User: The target is small ribosomal subunit protein uS10: MQNQRIRIRLKAFDHRLIDQATAEIVETAKRTGAQVRGPIPLPTRKERFTVLISPHVNKDARDQYEIRTHLRLVDIVEPTEKTVDALMRLDLAAGVDVQISLG

The starting binder is a nanobody: EVQLVESGGGVVQPGGSLRLSCAASGFTVRDAGVYWYRQAAGIERELIASIKRSGTIYYVDSVKGRFTISRDNSENTMYLQMNSLRAEDTGLYYCAALLVEYGGGIFYFRTYWGQGTLVTVSS

The predicted pose of the binder on its target:
Amino acid sequence: MQNQRIRIRLKAFDHRLIDQATAEIVETAKRTGAQVRGPIPLPTRKERFTVLISPHVNKDARDQYEIRTHLRLVDIVEPTEKTVDALMRLDLAAGVDVQISLG
Amino acid sequence: EVQLVESGGGVVQPGGSLRLSCAASGFTVRDAGVYWYRQAAGIERELIASIKRSGTIYYVDSVKGRFTISRDNSENTMYLQMNSLRAEDTGLYYCAALLVEYGGGIFYFRTYWGQGTLVTVSS
């Protein structure tokens, strides 16, 4: 591989899942001899929505729900051939969307 | 188009059993990681059971010994057998699949979600 840097972006609704996936990526890269920069948490995105709770109560009665999207950035510096191979074979849990940019 | 459709939720008494199904289209469940999550009110979605792409099976401690995840590749469907149900198992249950997609020099690990099926455990 002639790439000097691999950029990995992670997105998840569950902070525990994103932290677990991030740790797995970091461990995998280190095992292959690459250097890792990050993980860098990016600002959490929040989306709110409202559900009407009771049809027989005044219309101001509401239940509010929130969806949080957690974001992480990891850079892998000086990846080896084994690094790229290992990243492609990662066995990640669902609930984490990962984008791996090979430069 | 990737789609996941859950079914089998309902109302059940404590100690009872339910079998959830998740029918998949647009991909083969054999080649994907397959997952069940649940969400109670006011709590983030929780992974409760999975079969990773490697074949490794996981259960969260609160469901070990009571729930069984499985898949049927001929029916392209994954299942969650839930036994010895408790009131705290009440929630919205989602199936999910993790797919690997490649395009333009970028690998994507993408999660596709079902719409959810409600399980209520009450006497």

Where do they meet?

Expert: The modelled site lies mainly at the target's C-terminal end: helix residues L87 to R89, a loop from L90 to V96, a strand from D97 to S101, and the terminal L102 and G103. The nanobody's CDR3 pairs with the strand, while CDR1, CDR2 and part of the framework meet the loop. Numbering runs sequentially along each chain and follows no antibody scheme. All structures and outcomes here are computed, and none is measured by experiment.

User: What does A96→R/L98→R do in the first trial?

Expert: In the binder's CDR3, A96 grazes target A94, and L98 rests against target L92 and A94. The variant is predicted to bind more weakly than the parent sequence, meaning the best design so far. No reliable pose emerges. Two long, charged side chains probably suit this nonpolar loop poorly, though the trial cannot separate their effects.

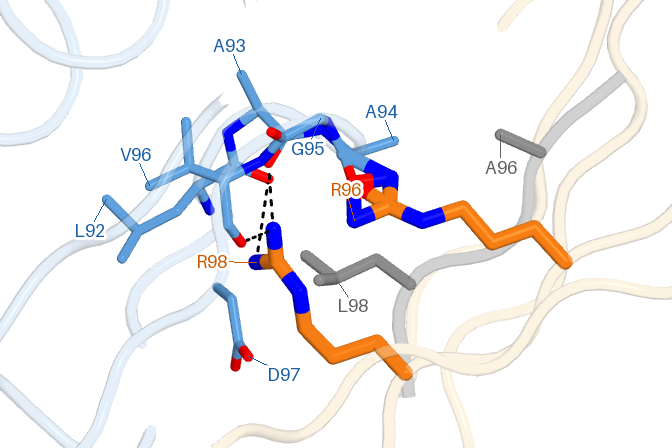
A96→R/L98→R beside target L92 to D97, with old side chains in gray, new ones in orange and target residues in blue. Throughout, dashed lines are the polar contacts of just the one model drawn; some don't hold up in repeat predictions, and the text doesn't count them.

User: What about G105→Y?

Expert: This CDR3 glycine shares a backbone hydrogen bond with target L102. Predicted binding is about the same, so the parent sequence stays. Tyrosine keeps that bond, which needs no particular side chain, and its ring adds no contact. Elsewhere, binder E44 gains a hydrogen bond to target H70.

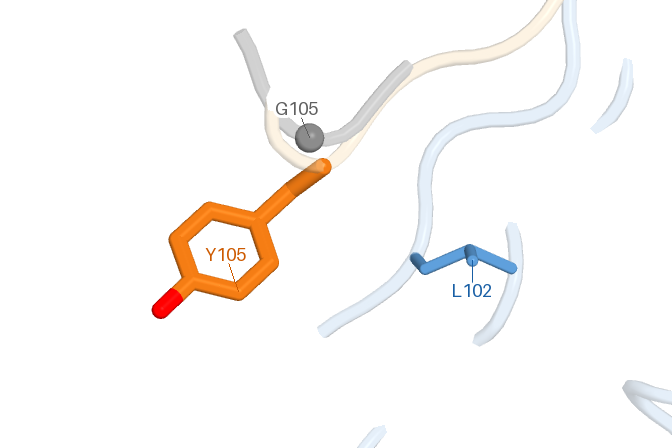
G105→Y beside target L102.

User: And T111→K?

Expert: T111 in CDR3 lies against target A94 and G95, and hydrogen bonds to the G95 backbone and to D97. With lysine, the nanobody is predicted to bind more weakly, and its placement is uncertain. A positive charge near D97 might look attractive, but the short threonine probably fits this turn in a way a long side chain cannot.

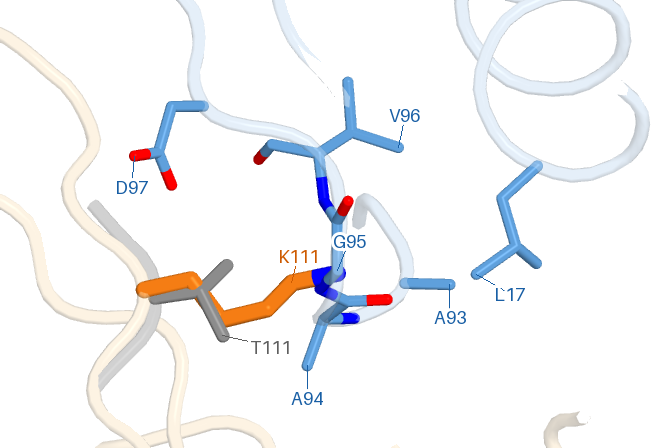
T111→K laid onto the parent's pose, near target L17 and A93 to D97.

User: How does L98→R fare alone?

Expert: This removes the binder leucine touching target L92 and A94 while leaving A96 intact. The variant is again predicted to bind more weakly, with no dependable pose. This replacement is thus enough to do harm, probably because it pushes a bulky, charged group against a nonpolar patch.

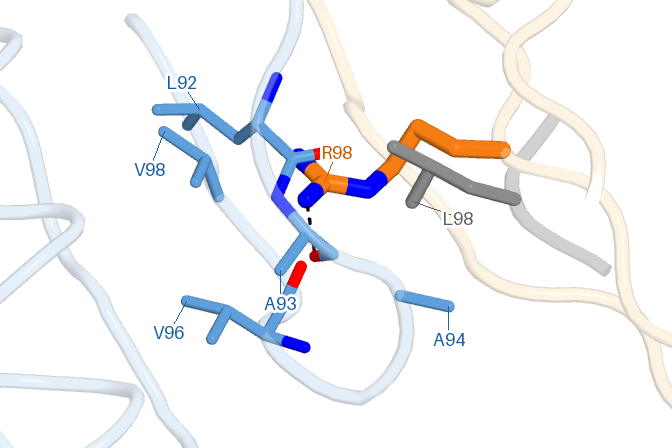
L98→R among target L92, A93, A94, V96 and V98.

User: What happens with S54→Y?

Expert: S54 in CDR2 hydrogen bonds to target D91 through both backbone and side chain. Expected binding hardly changes, and the replacement is not kept. Tyrosine leans on D91 without those bonds, and binder E44 gains a hydrogen bond to target H70. The new contacts may roughly offset the lost ones.

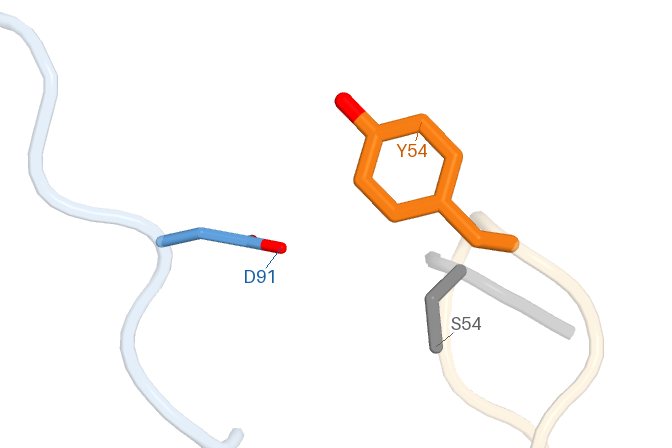
S54→Y beside target D91, with the old binder laid onto the new pose.

User: And S54→N/F109→Q?

Expert: Binder S54 bonds to target D91. F109 in CDR3 sits among target L90, L92, V98 and I100, and pairs its backbone with that of V98. The pair is predicted to bind more weakly, and no trustworthy pose results. A polar glutamine in that hydrophobic cluster is a plausible cause, but neither replacement is isolated.

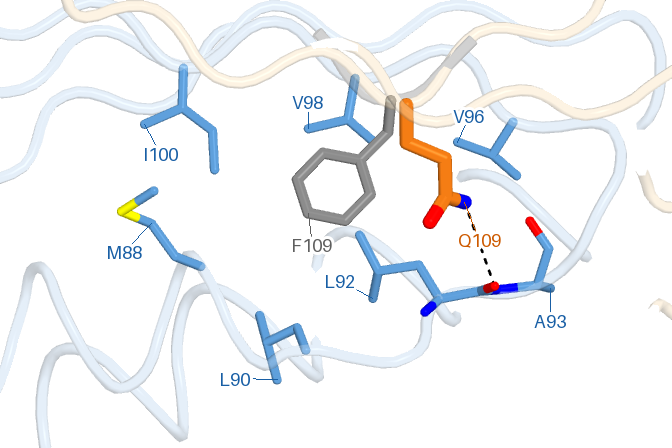
F109→Q among target residues including L90, L92, V98 and I100.

User: What does T111→R do?

Expert: It replaces the threonine that contacts target A94, G95 and D97. Like the lysine variant, this one is predicted to bind more weakly and cannot be placed with confidence. Any attraction to D97 apparently fails to make up for threonine's close fit and hydrogen bonds.

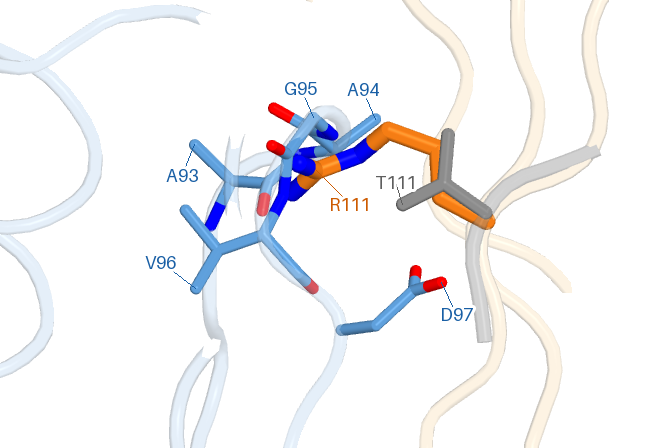
T111→R laid onto the parent's pose, beside target A93 to D97.

User: What about F107→I?

Expert: F107 in CDR3 touches target M88, I100 and L102, with a backbone hydrogen bond to I100. The variant is predicted to bind more tightly and becomes the parent sequence. Isoleucine keeps the backbone bond and the packing against M88 and L102. No added contact explains the gain, but a hydrophobic side chain branched at its beta carbon favors extended backbones and may support the strand pairing.

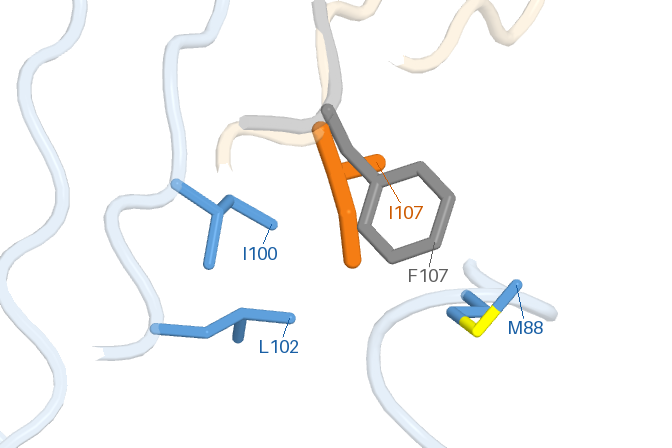
F107→I beside target M88, I100 and L102.

User: How does Y35→K fare?

Expert: Y35 in CDR1 hydrogen bonds to the backbone of target L92 and covers A93 and A94. With lysine, the design is predicted to bind far more weakly, and no reliable pose is found. This parent sequence seems to depend on the tyrosine's hold on the loop.

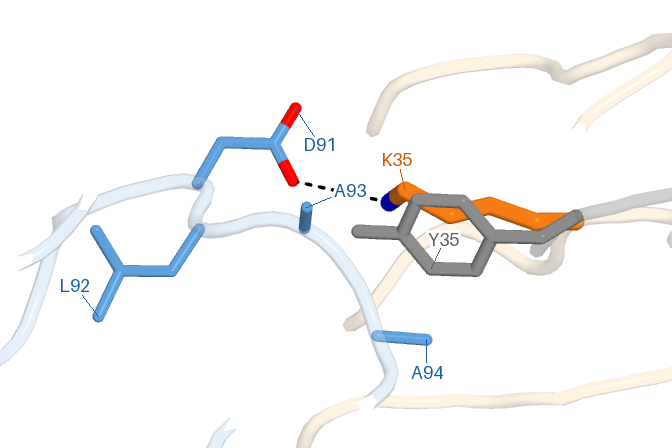
Y35→K beside target D91 to A94.

User: And Y35→K/Y102→K?

Expert: Binder Y35 contacts target L92 to A94, whereas Y102 in CDR3 has no consistent partner. This variant too is predicted to bind far more weakly, with its pose unresolved. Y35→K alone already causes a large drop, so the trial says little about position 102.

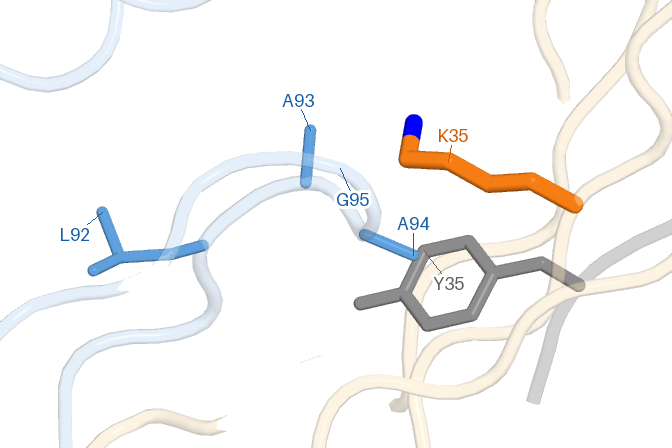
Y35→K beside target L92 to G95.

User: What happens with I107→R?

Expert: Binder I107 rests on target M88 and L102 and pairs with the I100 backbone. Arginine gives a design predicted to bind far more weakly, without a credible pose. Phenylalanine and isoleucine are both accommodated here, which suggests that this patch needs a hydrophobic partner and offers little to compensate a charge.

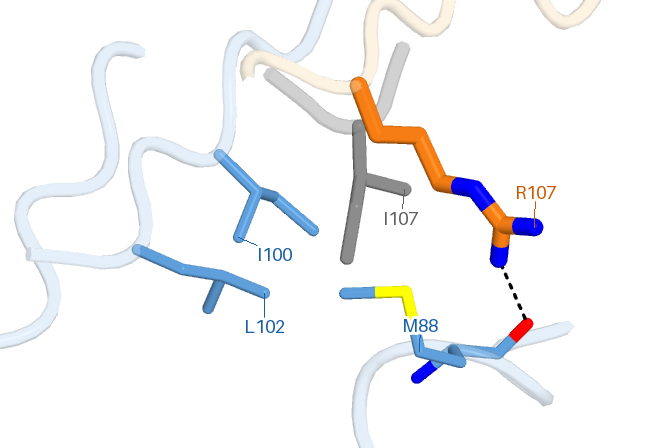
I107→R beside target M88, I100 and L102.

User: What about T111→Y?

Expert: In this parent sequence, T111 touches target A94 and G95, bonds to the G95 backbone, and uses its own backbone to bond to D97. The variant is predicted to bind far more weakly, and its contacts cannot be assigned. Lysine, arginine and uncharged tyrosine all lose ground, so size is the likely shared problem.

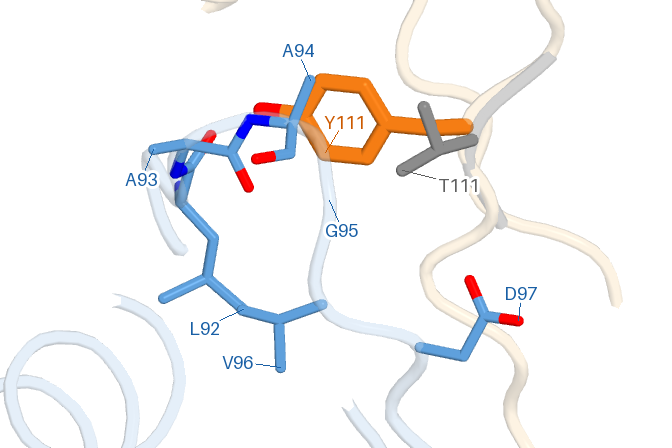
T111→Y laid onto the parent's pose, beside target L92 to D97.

User: And F109→L?

Expert: The binder's F109 ring lies among target L90, L92, V98 and I100. Although leucine is also hydrophobic, the design is predicted to bind more weakly and has no settled pose. Greasiness alone seems insufficient, and the broad ring may be needed to span the cluster.

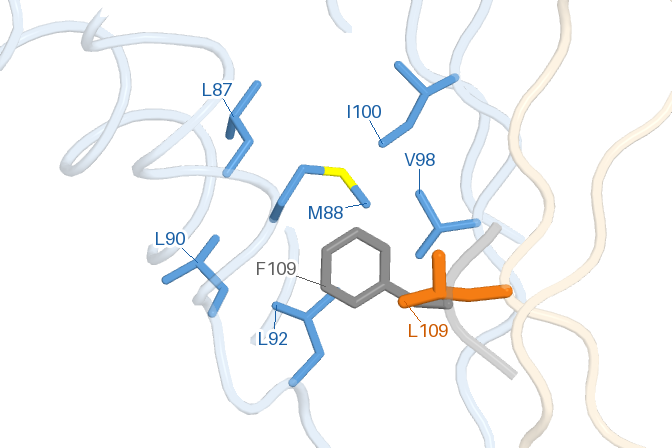
F109→L among target L87, M88, L90, L92, V98 and I100.

User: What does L98→V/Y108→T do?

Expert: Both are in CDR3, where L98 now touches target L92 and Y108 lies against target Q99. The variant is predicted to bind more tightly, and both replacements are carried forward. Binder V98 meets target A94, while T108 only brushes target V98 and Q99. Binder Y102 gains contact with target L102, and binder Y37 loses its hydrogen bond to the A94 backbone. Smaller, beta-branched residues may let CDR3 settle better, but neither can be credited alone.

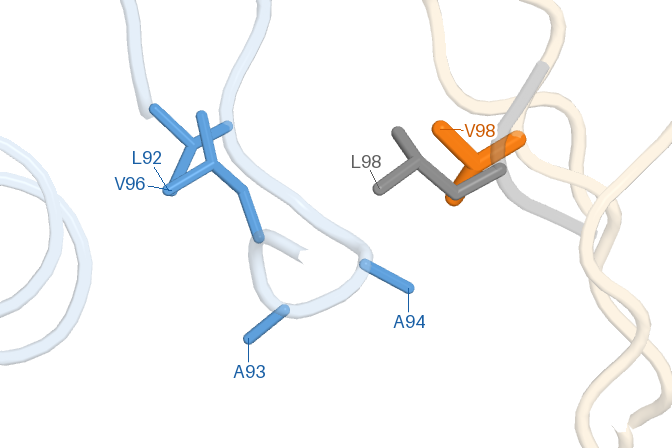
L98→V beside target L92, A93, A94 and V96.

User: How does G105→L fare?

Expert: Binder G105 has its backbone hydrogen bond to target L102. With leucine, the design is predicted to bind more weakly. That bond survives and binder Y37 regains its bond to target A94, but binder Y102 loses contact with target L102. That loss may matter. Tyrosine at 105 is tolerated in the starting design, which lacks the Y102 contact, so bulk alone is not a full explanation.

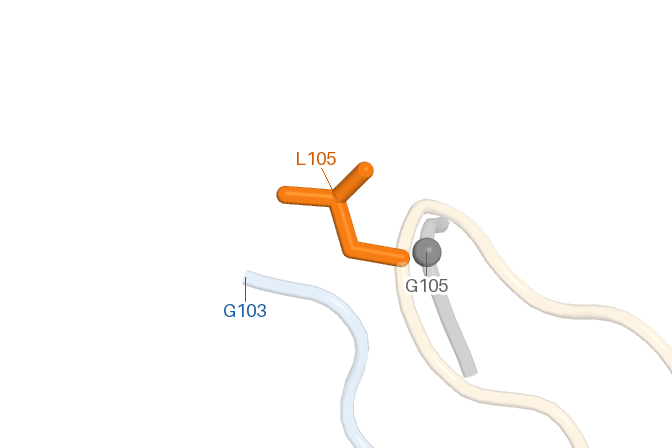
G105→L near target G103.

User: What about L99→V?

Expert: L99 in CDR3 has no lasting contact with the target. The variant is predicted to bind more tightly and takes over as the parent sequence. Valine makes no steady contact either, though binder E44 no longer sits near the like charge of target D14. The effect is presumably indirect, perhaps through the shape of CDR3.

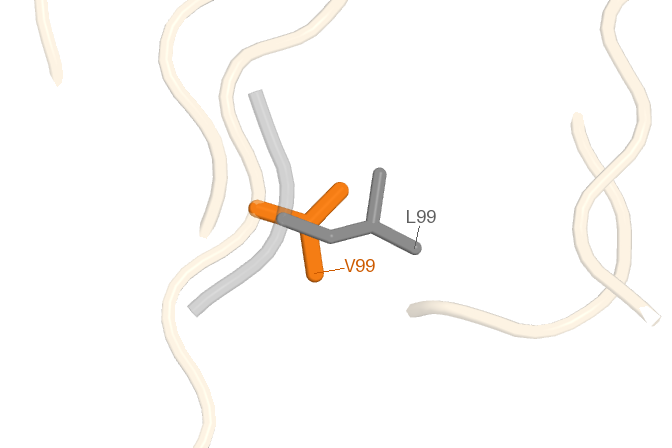
L99→V, with no target residue close enough to be drawn.

User: And E101→R/R110→K?

Expert: In CDR3, E101 has no regular target partner, and R110 only skims target D97. Together the replacements give a design predicted to bind more tightly, so both are kept. Binder R101 likewise lacks a steady contact, and K110 still only skims D97. The contacts do not explain the gain or show which replacement supplies it.

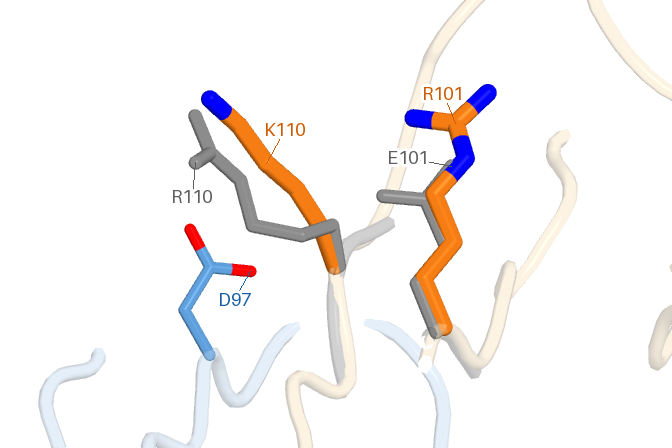
E101→R/R110→K, with target D97.

User: What does Y35→K do in this parent sequence?

Expert: Binder Y35 here bonds to the backbone of target L92 and touches A94. Predicted binding is essentially unchanged, and tyrosine stays. Lysine lies along target A93 and A94, binder W113 gains contact with A94, and binder S54 loses its hydrogen bonds to target D91. The same replacement is very costly in an earlier parent, so the remodelled CDR3 may make the interface less dependent on Y35.

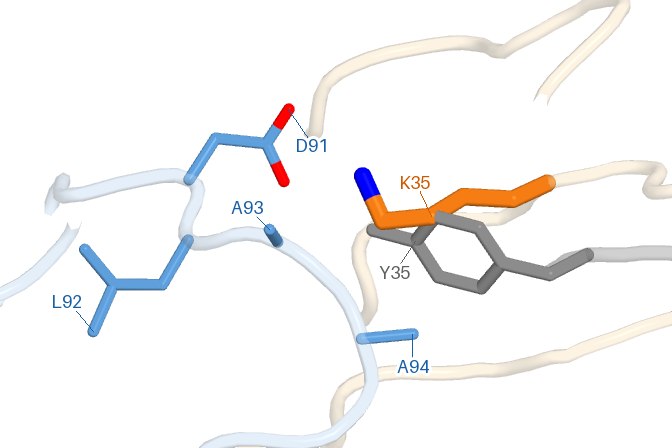
Y35→K beside target D91, L92, A93 and A94.

User: And Y58→H?

Expert: Y58 in CDR2 makes no stable contact with the target. The variant is predicted to bind about as tightly as the parent sequence and is not adopted. Histidine finds no partner either, as might be expected for a position outside the interface.

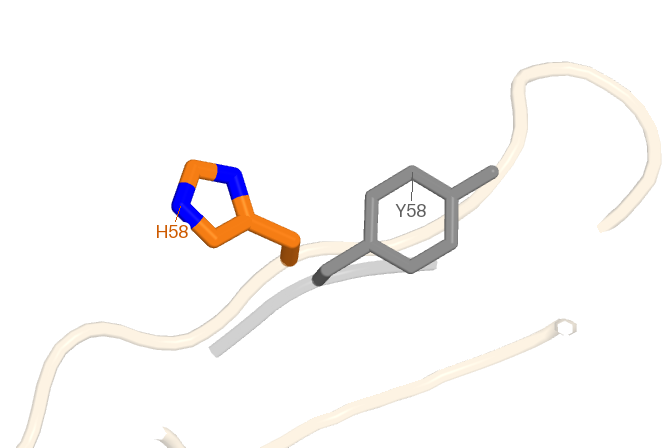
Y58→H, with no target residue near enough to be drawn.

User: Which design is best overall?

Expert: It carries L98→V/L99→V/E101→R/F107→I/Y108→T/R110→K, all in CDR3. It is predicted to bind far more tightly than the starting design, although confidence in its modelled interface is only moderate.

Its sequence is: EVQLVESGGGVVQPGGSLRLSCAASGFTVRDAGVYWYRQAAGIERELIASIKRSGTIYYVDSVKGRFTISRDNSENTMYLQMNSLRAEDTGLYYCAAVVVRYGGGIITFKTYWGQGTLVTVSS

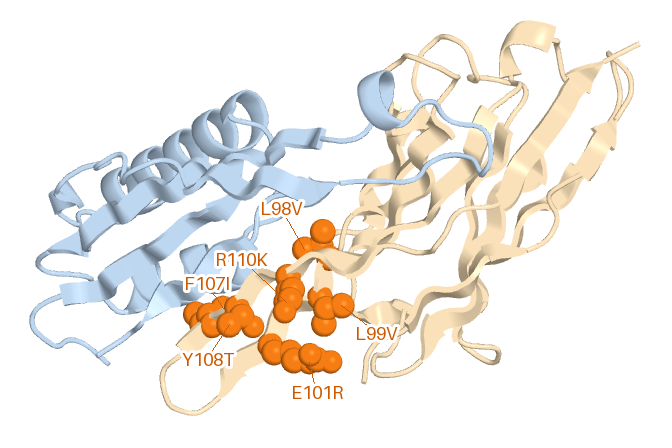
The whole final complex, with the target in pale blue, the binder in pale orange and side chains that differ from the start as orange spheres.

User: What does this target want from a binder?

Expert: The predictions favor a CDR3 that runs along the target's last strand, with binder G105, I107 and F109 making backbone hydrogen bonds to target L102, I100 and V98. Position 107 does best as a hydrophobic residue against target M88 and L102, with isoleucine ahead of phenylalanine. Position 109 prefers phenylalanine against target L90, L92 and V98, and position 111 prefers compact threonine beside A94, G95 and D97.

At the target's loop, the favored design places a nonpolar residue at binder position 98 against A94, Y35 at the L92 backbone, and CDR2 residues 52 to 54 around D91. Binder positions 54 and 58 tolerate the single replacements tried, and valine at 99 helps without a steady contact.

The predictions argue against arginine at binder positions 98 and 107, large side chains at 111, and leucine at 105 or 109. Lysine at 35 is tolerated only with the later CDR3, so a result from one parent sequence may not hold in another.